# Nanobody substitutions against a Pseudomonas immunity 50 family protein

The target was an immunity 50 family protein from Pseudomonas, possibly a single domain of it. Its site combined strands, helices and loops, with aromatic side chains lying among charged ones.

Target sequence: MKFWNELDGSVFLSKVFSTPVPINAIELFGVSIDNDKNNMTIGFDIDEVPDVIPEKWSRTKFNTCRLGLEFGEVRELSMKNIPTSSKLKVEIKKTENSYLVDISTGVSVIRFTAKFVFLRGPTVYFNAERL

Starting nanobody: QVQLVESGGGLVQAGGSLRLSCAASGSSFRFLQPGWYRQAPGKERELVAAINDDGDTVYADSVKGRFTISRDNAKNTVYLQMNSLKPEDTAVYYCNFQGISSSRGSSKLESYWGKGTPVTVSS

Folding the sequences together gives this model.
Amino acid sequence: MKFWNELDGSVFLSKVFSTPVPINAIELFGVSIDNDKNNMTIGFDIDEVPDVIPEKWSRTKFNTCRLGLEFGEVRELSMKNIPTSSKLKVEIKKTENSYLVDISTGVSVIRFTAKFVFLRGPTVYFNAERL
Amino acid sequence: QVQLVESGGGLVQAGGSLRLSCAASGSSFRFLQPGWYRQAPGKERELVAAINDDGDTVYADSVKGRFTISRDNAKNTVYLQMNSLKPEDTAVYYCNFQGISSSRGSSKLESYWGKGTPVTVSS
Repeated sequence: MKFWNELDGSVFLSKVFSTPVPINAIELFGVSIDNDKNNMTIGFDIDEVPDVIPEKWSRTKFNTCRLGLEFGEVRELSMKNIPTSSKLKVEIKKTENSYLVDISTGVSVIRFTAKFVFLRGPTVYFNAERL
Repeated sequence: QVQLVESGGGLVQAGGSLRLSCAASGSSFRFLQPGWYRQAPGKERELVAAINDDGDTVYADSVKGRFTISRDNAKNTVYLQMNSLKPEDTAVYYCNFQGISSSRGSSKLESYWGKGTPVTVSS
């Protein structure tokens, strides 16, 4: 998959960006695992910033776009060296019945399969560290 | 078991107003993403309005400034206030809730659609 716009739940994303948003590097800020439901959620920032501004956002200053992914029926999860401030490369490959998800850098790995994926957000905020 | 109950459609004169509502019953819907869609005869279903997890809203260009989506999470209900209606707004309007629902050892991608409510705007 090449664009966040290809994911289920991307309706809002597609209305706030004038062009498709490439799946690339992320800055991860949260991982949540529900082992009883076999569900996983990640929260992260992307480099792109919305350019089609809803009325509510026009009244606030922002420089950062935040997304979430929710994964259902997660299998074969491997996690190593989860960073606090590094960017990770994201690859999502759709197979016949599932998704192969690889979120990694040279030292950090989050790798698993999921039967379902759903995009959450976007939301926007101001990050002073980006000035 | 999920059920969606739509109301508020009908016949209205151009320039008039309608308020659509869609109440969801069954499991909690607060983590499902709601939206309103419409389909005119011979056309594909199109997004009218969507609301994100933070309550921010987006609209089709053709309805901006005239329509307002809102939700009440306590009632699991989504609304569409339609003002300054035009004949071009004539369509069947559908509410949708979508996302992943999970139970022990199982999940599924959910996309629940209402049965649709006809809106006719006469000139």

Every binding verdict here came from computation on a predicted structure, and neither was checked by measurement. Numbering runs sequentially along each chain, without an antibody scheme. Substitutions are always in the binder, and each was made on the working design, meaning the best so far.

## CDR3 along the target's strands and loops

Following F29->A and I100->V, predicted binding was far worse, with no reliable pose. Binder F29 had made no steady contact, but I100 had lain against target E70, F71, G72, F116, V117 and F118. Valine, one carbon shorter, may have covered that surface poorly, though either substitution could have been responsible.

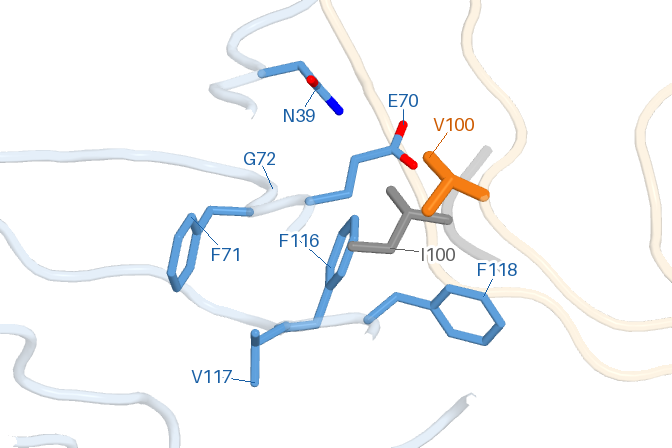
I100->V beside target F71, F116 and F118, with the old side chain gray, the new one orange and target residues blue. The close-ups each come from a single predicted structure, whose polar contacts are dashed; the description keeps to bonds found in a majority of the models.

For S111->T, the computed call was improved binding, and this became the working design. Neither side chain touched the target steadily, so the effect was presumably indirect. Binder Q98 gained a hydrogen bond to target D8, while S107 traded one with target E73's backbone for one with N39.

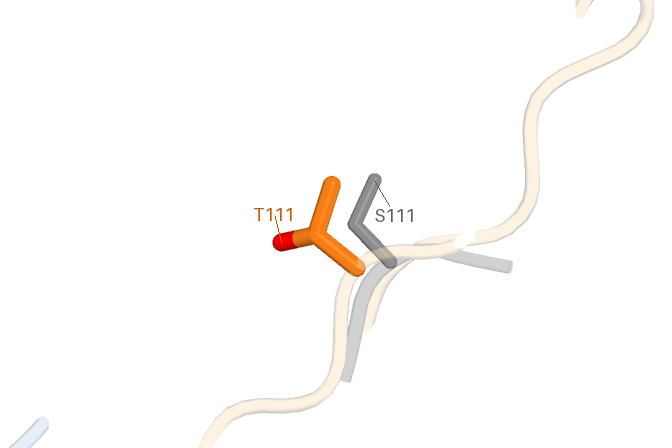
S111->T, with no target residue near enough to draw.

G55->D with G105->V was predicted to reduce affinity. The new aspartate only grazed target K56, and V105 lost the backbone hydrogen bond that glycine had made with target D36. Binder Q98 also let go of target D8.

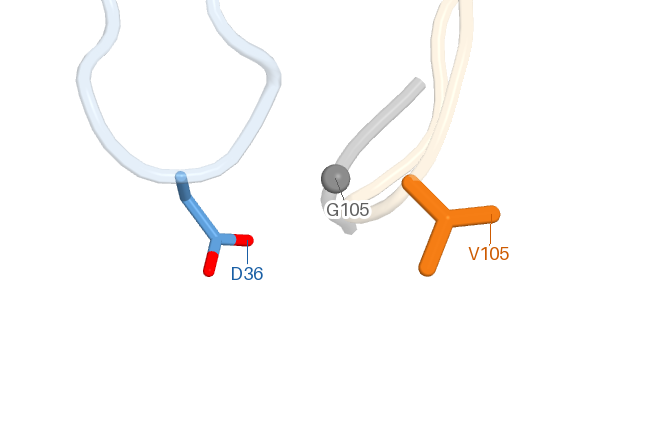
G105->V near target D36.

I100->V with G105->V likely made a much looser binder, and the model found no dependable pose. The pair altered both the packing on target F116 and F118 and the residue bonded to target D36.

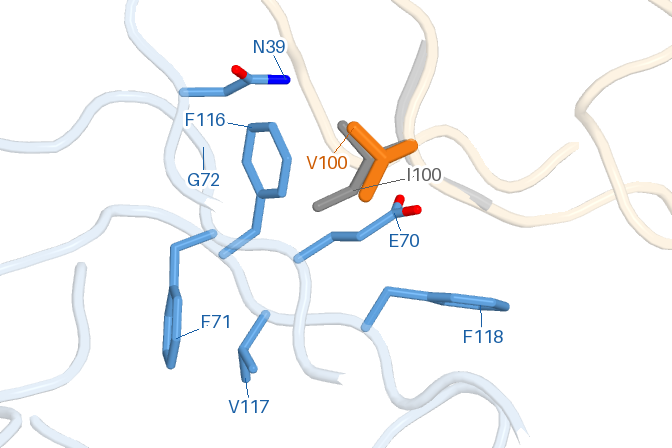
I100->V beside target F71, F116 and F118.

With G105->V alone, the target was predicted to be bound less well. Binder R104 took over the backbone bond to target D36, but the Q98 bond to target D8 and the S107 bond to target N39 disappeared. Valine restricts a backbone more than glycine does, which may have shifted this loop.

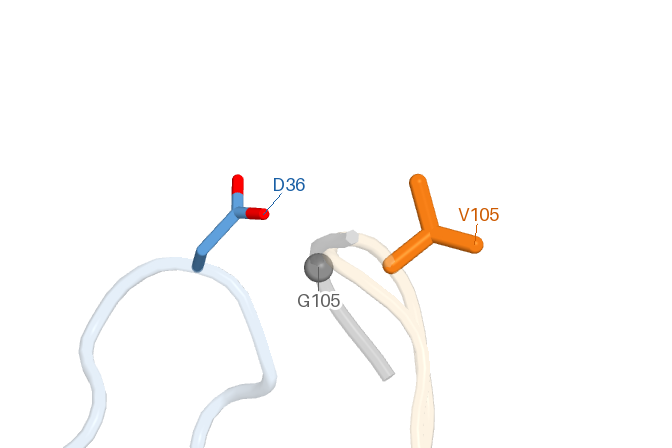
G105->V on its own, near target D36.

## CDR2 and CDR3 across the site

The computed verdict on F31->L, N52->T and S107->A was greatly weakened binding, without a trustworthy pose. Binder F31 had bonded through its backbone to target R120, N52 to target P122's backbone, and S107 to target N39. Alanine lacks serine's hydroxyl and threonine is shorter than asparagine, but their effects could not be separated.

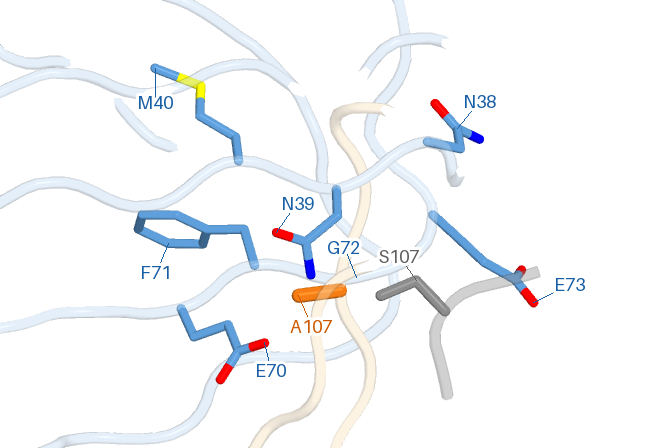
S107->A near target N39, G72 and E73, with the variant laid onto the earlier pose.

G55->D, I100->V and E110->Y together were predicted to lower affinity. Binder positions 55 and 110 made no steady contact before or after. V100 kept only target F116 from isoleucine's broad footprint, consistent with valine being too small there.

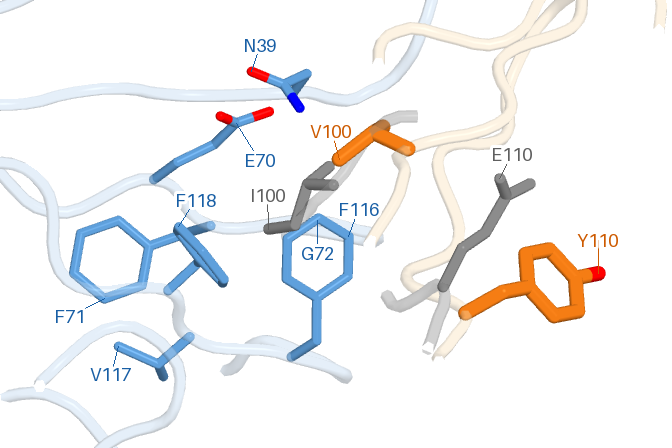
I100->V and E110->Y, with target E70, F116 and F118.

D56->N with S102->A gave a far looser binder in the model. Binder D56 had formed a salt bridge with target K56 and a hydrogen bond with W57, whereas neutral asparagine made neither. A102 still rested on target K37 but could not bond to N39. Either polar loss could have mattered.

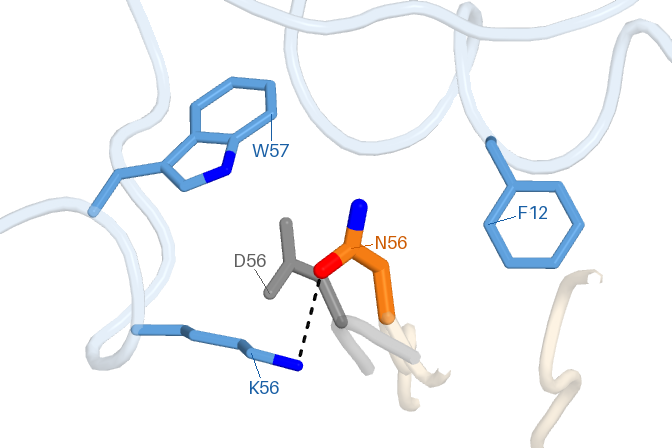
D56->N beside target F12, K56 and W57.

After N52->Y and S107->Y, predicted binding fell sharply and no convincing pose emerged. Both had been small polar residues in close contact, N52 with target F12 and S107 with target N39 and G72. There may have been no room for one or both rings.

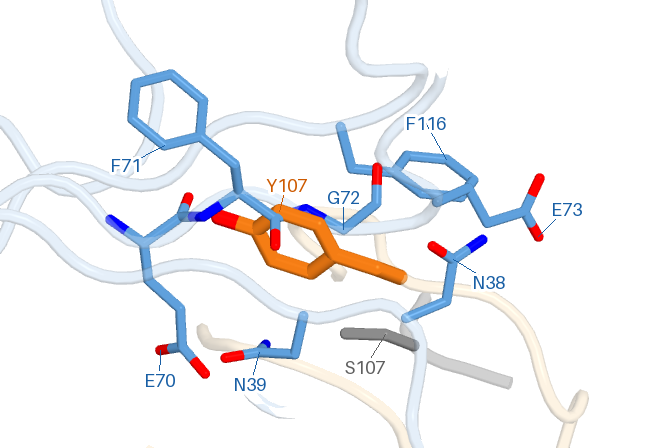
S107->Y near target N39, G72 and F116, with the variant laid onto the earlier pose.

For I51->L, S103->D and L109->F, the prediction was much weaker binding. Binder positions 51 and 103 stayed marginal, and F109 met target D8, F116 and F118 just as leucine had. D103 put negative charge near target D36, and binder D56 lost its packing on target F12, but no single cause stood out.

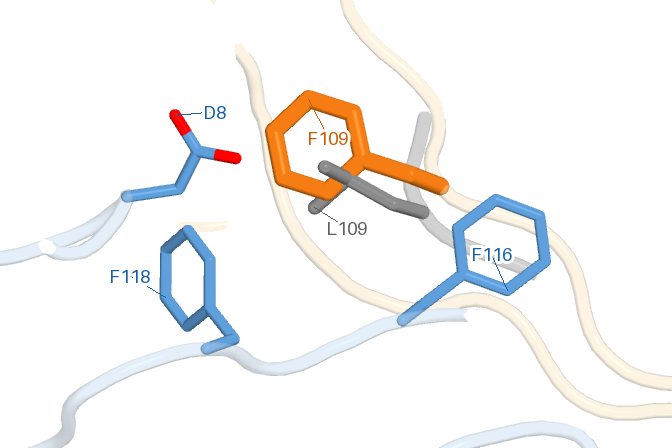
L109->F against target D8, F116 and F118.

T57->I was predicted to cut affinity severely. Both side chains merely brushed target F12 and P54, so local contacts did not explain it. Farther away, binder F31 lost its bond to target R120, and Q98 its bond to target D8.

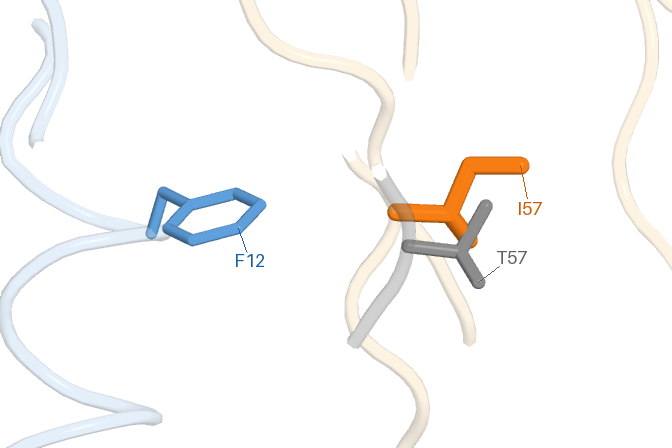
T57->I near target F12.

S102->D, R104->K and G105->H likely loosened binding greatly, according to the model. Binder D102 gained a salt bridge with target K37, and H105 added hydrogen bonds to target D36. However, K104 lost arginine's salt bridge to D36, the bond from 102 to target N39 vanished, and CDR2 contacts thinned. The new bonds apparently did not make up for these losses.

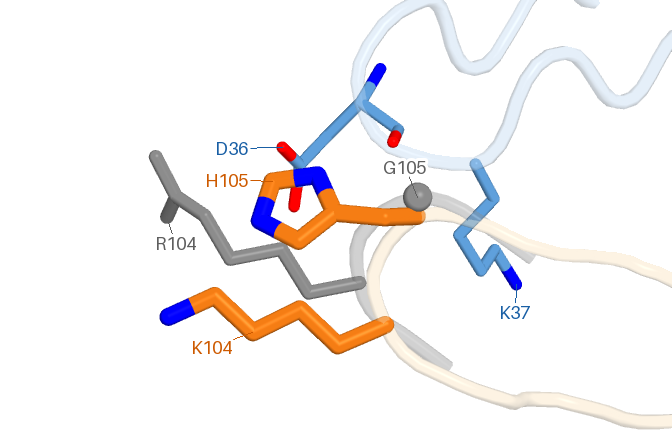
G105->H and R104->K beside target D36 and K37.

## CDR1 and the surface around target F118

Following F29->A alone, predicted binding was worse. Neither side chain held the target steadily, yet CDR1's contacts shifted. Binder R30 formed a salt bridge with target E70 while approaching the like-charged R120, and L32 settled on target F118. Hydrogen bonds from binder F31 to target R120 and from N52 to target P122 were lost.

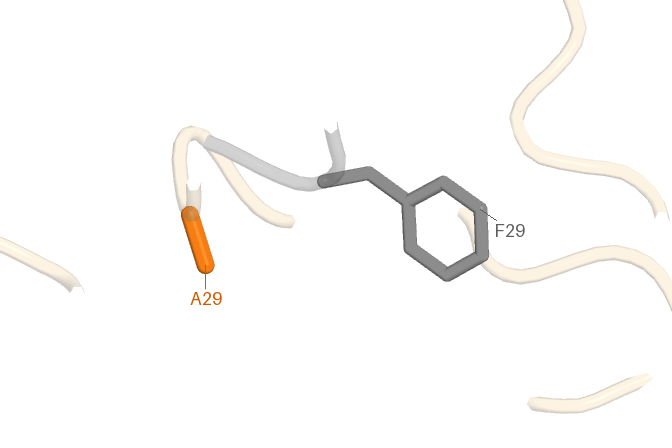
F29->A, with the old binder laid onto the new pose and no target residue near enough to draw.

For F29->A with P34->L, the computed call was improved binding, and both entered the working design. Binder R30 and L32 made the same new contacts as with F29->A alone, which had fared worse, so P34->L made the difference in this background. L34 had no steady target contact, but replacing a rigid proline may have helped CDR1 accommodate the shift.

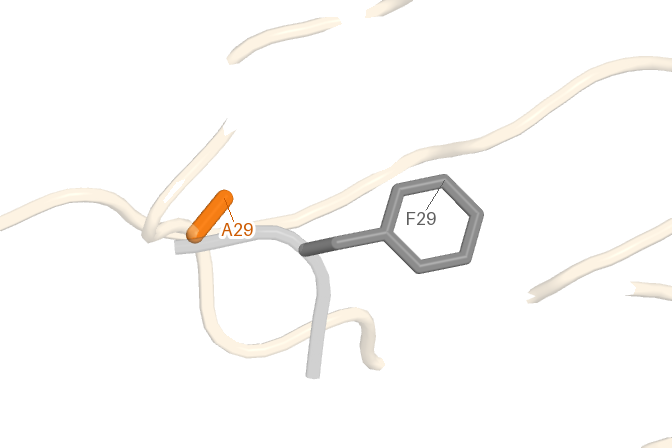
F29->A from the paired substitution, with the old binder laid onto the new pose and no target residue near enough to draw.

D53->E, Q98->Y and G105->V were predicted to enhance affinity, and all three joined the working design. Binder E53 kept the salt bridge to target R120. Y98 retained glutamine's packing on target F118 and also hydrogen-bonded to D8, a combination suited to a ring bearing a hydroxyl. V105 bonded through its backbone to target N38, while binder R104 bonded to target D36's backbone. Valine had been unfavorable earlier, so either the context changed its effect or its companions outweighed it.

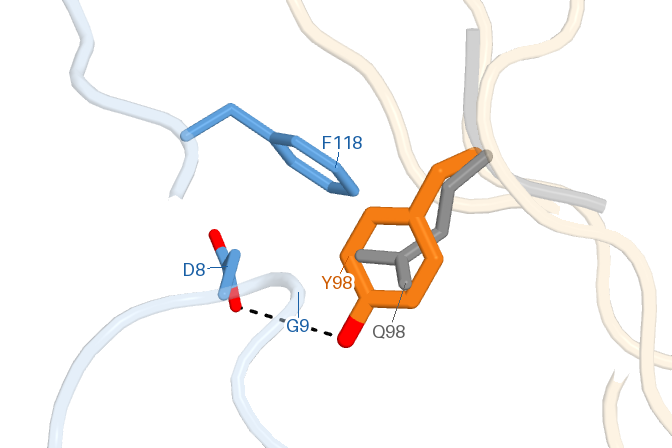
Q98->Y beside target D8, G9 and F118.

## The CDR3 tip and the CDR2 face

V105->D made a much looser binder by prediction. The backbone bond to target N38 disappeared, leaving only glancing contact with target N38 and R75. A carboxylate may have been unwelcome near the target's acidic D36 and E73.

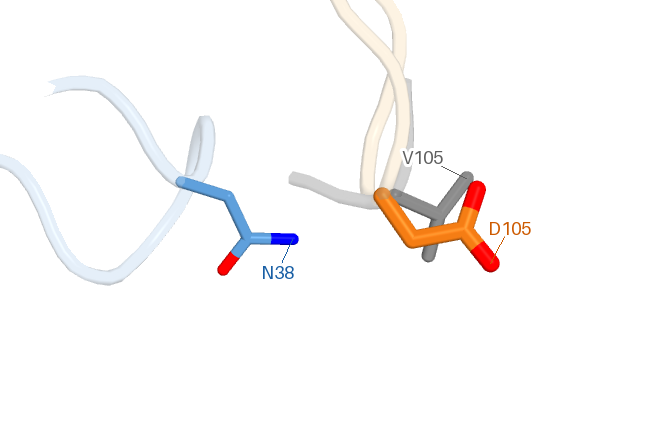
V105->D near target N38.

Following A50->I, the target was expected to be bound less well. Alanine had only skimmed target V11 and F12. Isoleucine pressed against F12, but the binder adopted a different pose, suggesting that the extra bulk displaced it.

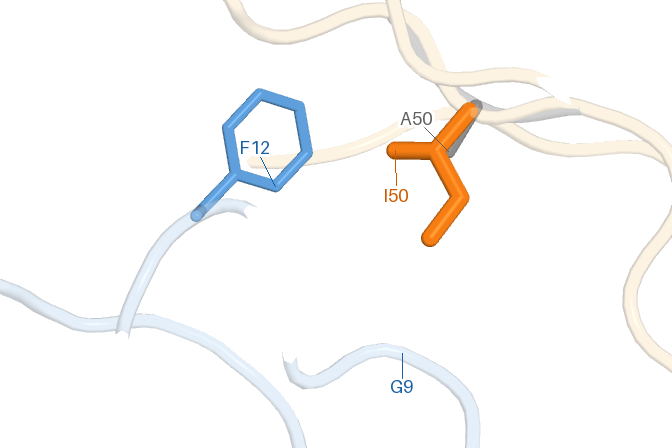
A50->I near target G9 and F12, with the old binder laid onto the new pose.

The computed verdict on L32->M, E53->F and K108->I was greatly weakened binding, again in an altered pose. Binder residue 32 left target F118 for G121, F53 could not keep the salt bridge to target R120, and I108 remained peripheral. Losing the charge pair was a plausible contributor, though it was not tested alone.

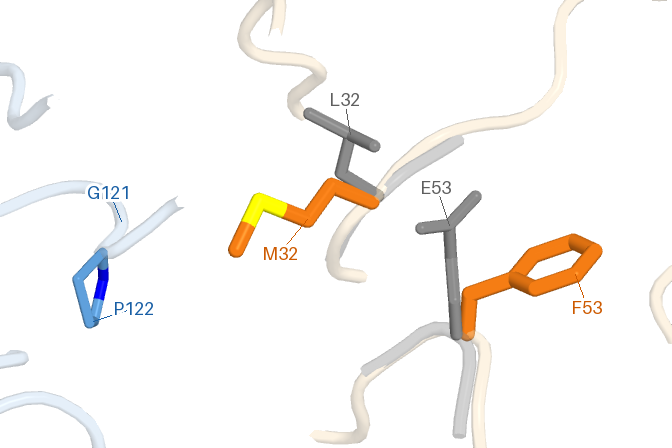
L32->M and E53->F near target G121 and P122, with the old binder laid onto the new pose.

## What this target wants

The best design carried F29->A, P34->L, D53->E, Q98->Y, G105->V and S111->T. It was predicted to bind far better than the start, with a confidently modelled interface.

Final nanobody: QVQLVESGGGLVQAGGSLRLSCAASGSSARFLQLGWYRQAPGKERELVAAINEDGDTVYADSVKGRFTISRDNAKNTVYLQMNSLKPEDTAVYYCNFYGISSSRVSSKLETYWGKGTPVTVSS

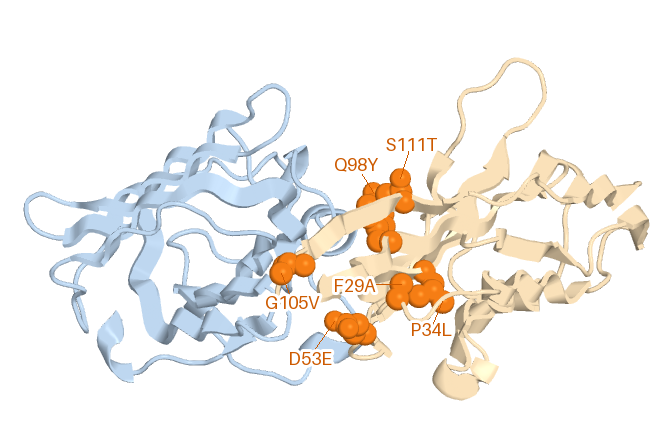
The whole final complex, with the target pale blue, the binder pale orange and the side chains that differ from the start as orange spheres.

The predictions favored hydrophobic cover for target F116 and F118, supplied by binder L32, Y98, I100 and L109, with the tyrosine also bonding to target D8. On the helical side, binder Q33, N52 and V58 covered target F12, and L47 met target V11. Around these patches, the favored design paired opposite charges: binder R30 with target E70, E53 with target R120, D56 with target K56, and R104 with target D36. Small polar serines at binder 102, 106 and 107 sat against target K37, N38 and E73.

The predictions argued against aspartate at binder 105 and isoleucine at 50 or 57. Designs that shortened I100, replaced N52 and S107, or removed the charge at 53 or 56 also fared worse, though always with other substitutions present. Added contacts did not guarantee better predicted binding, while T111 and L34 helped without steadily touching the target, probably by shaping the loops that did.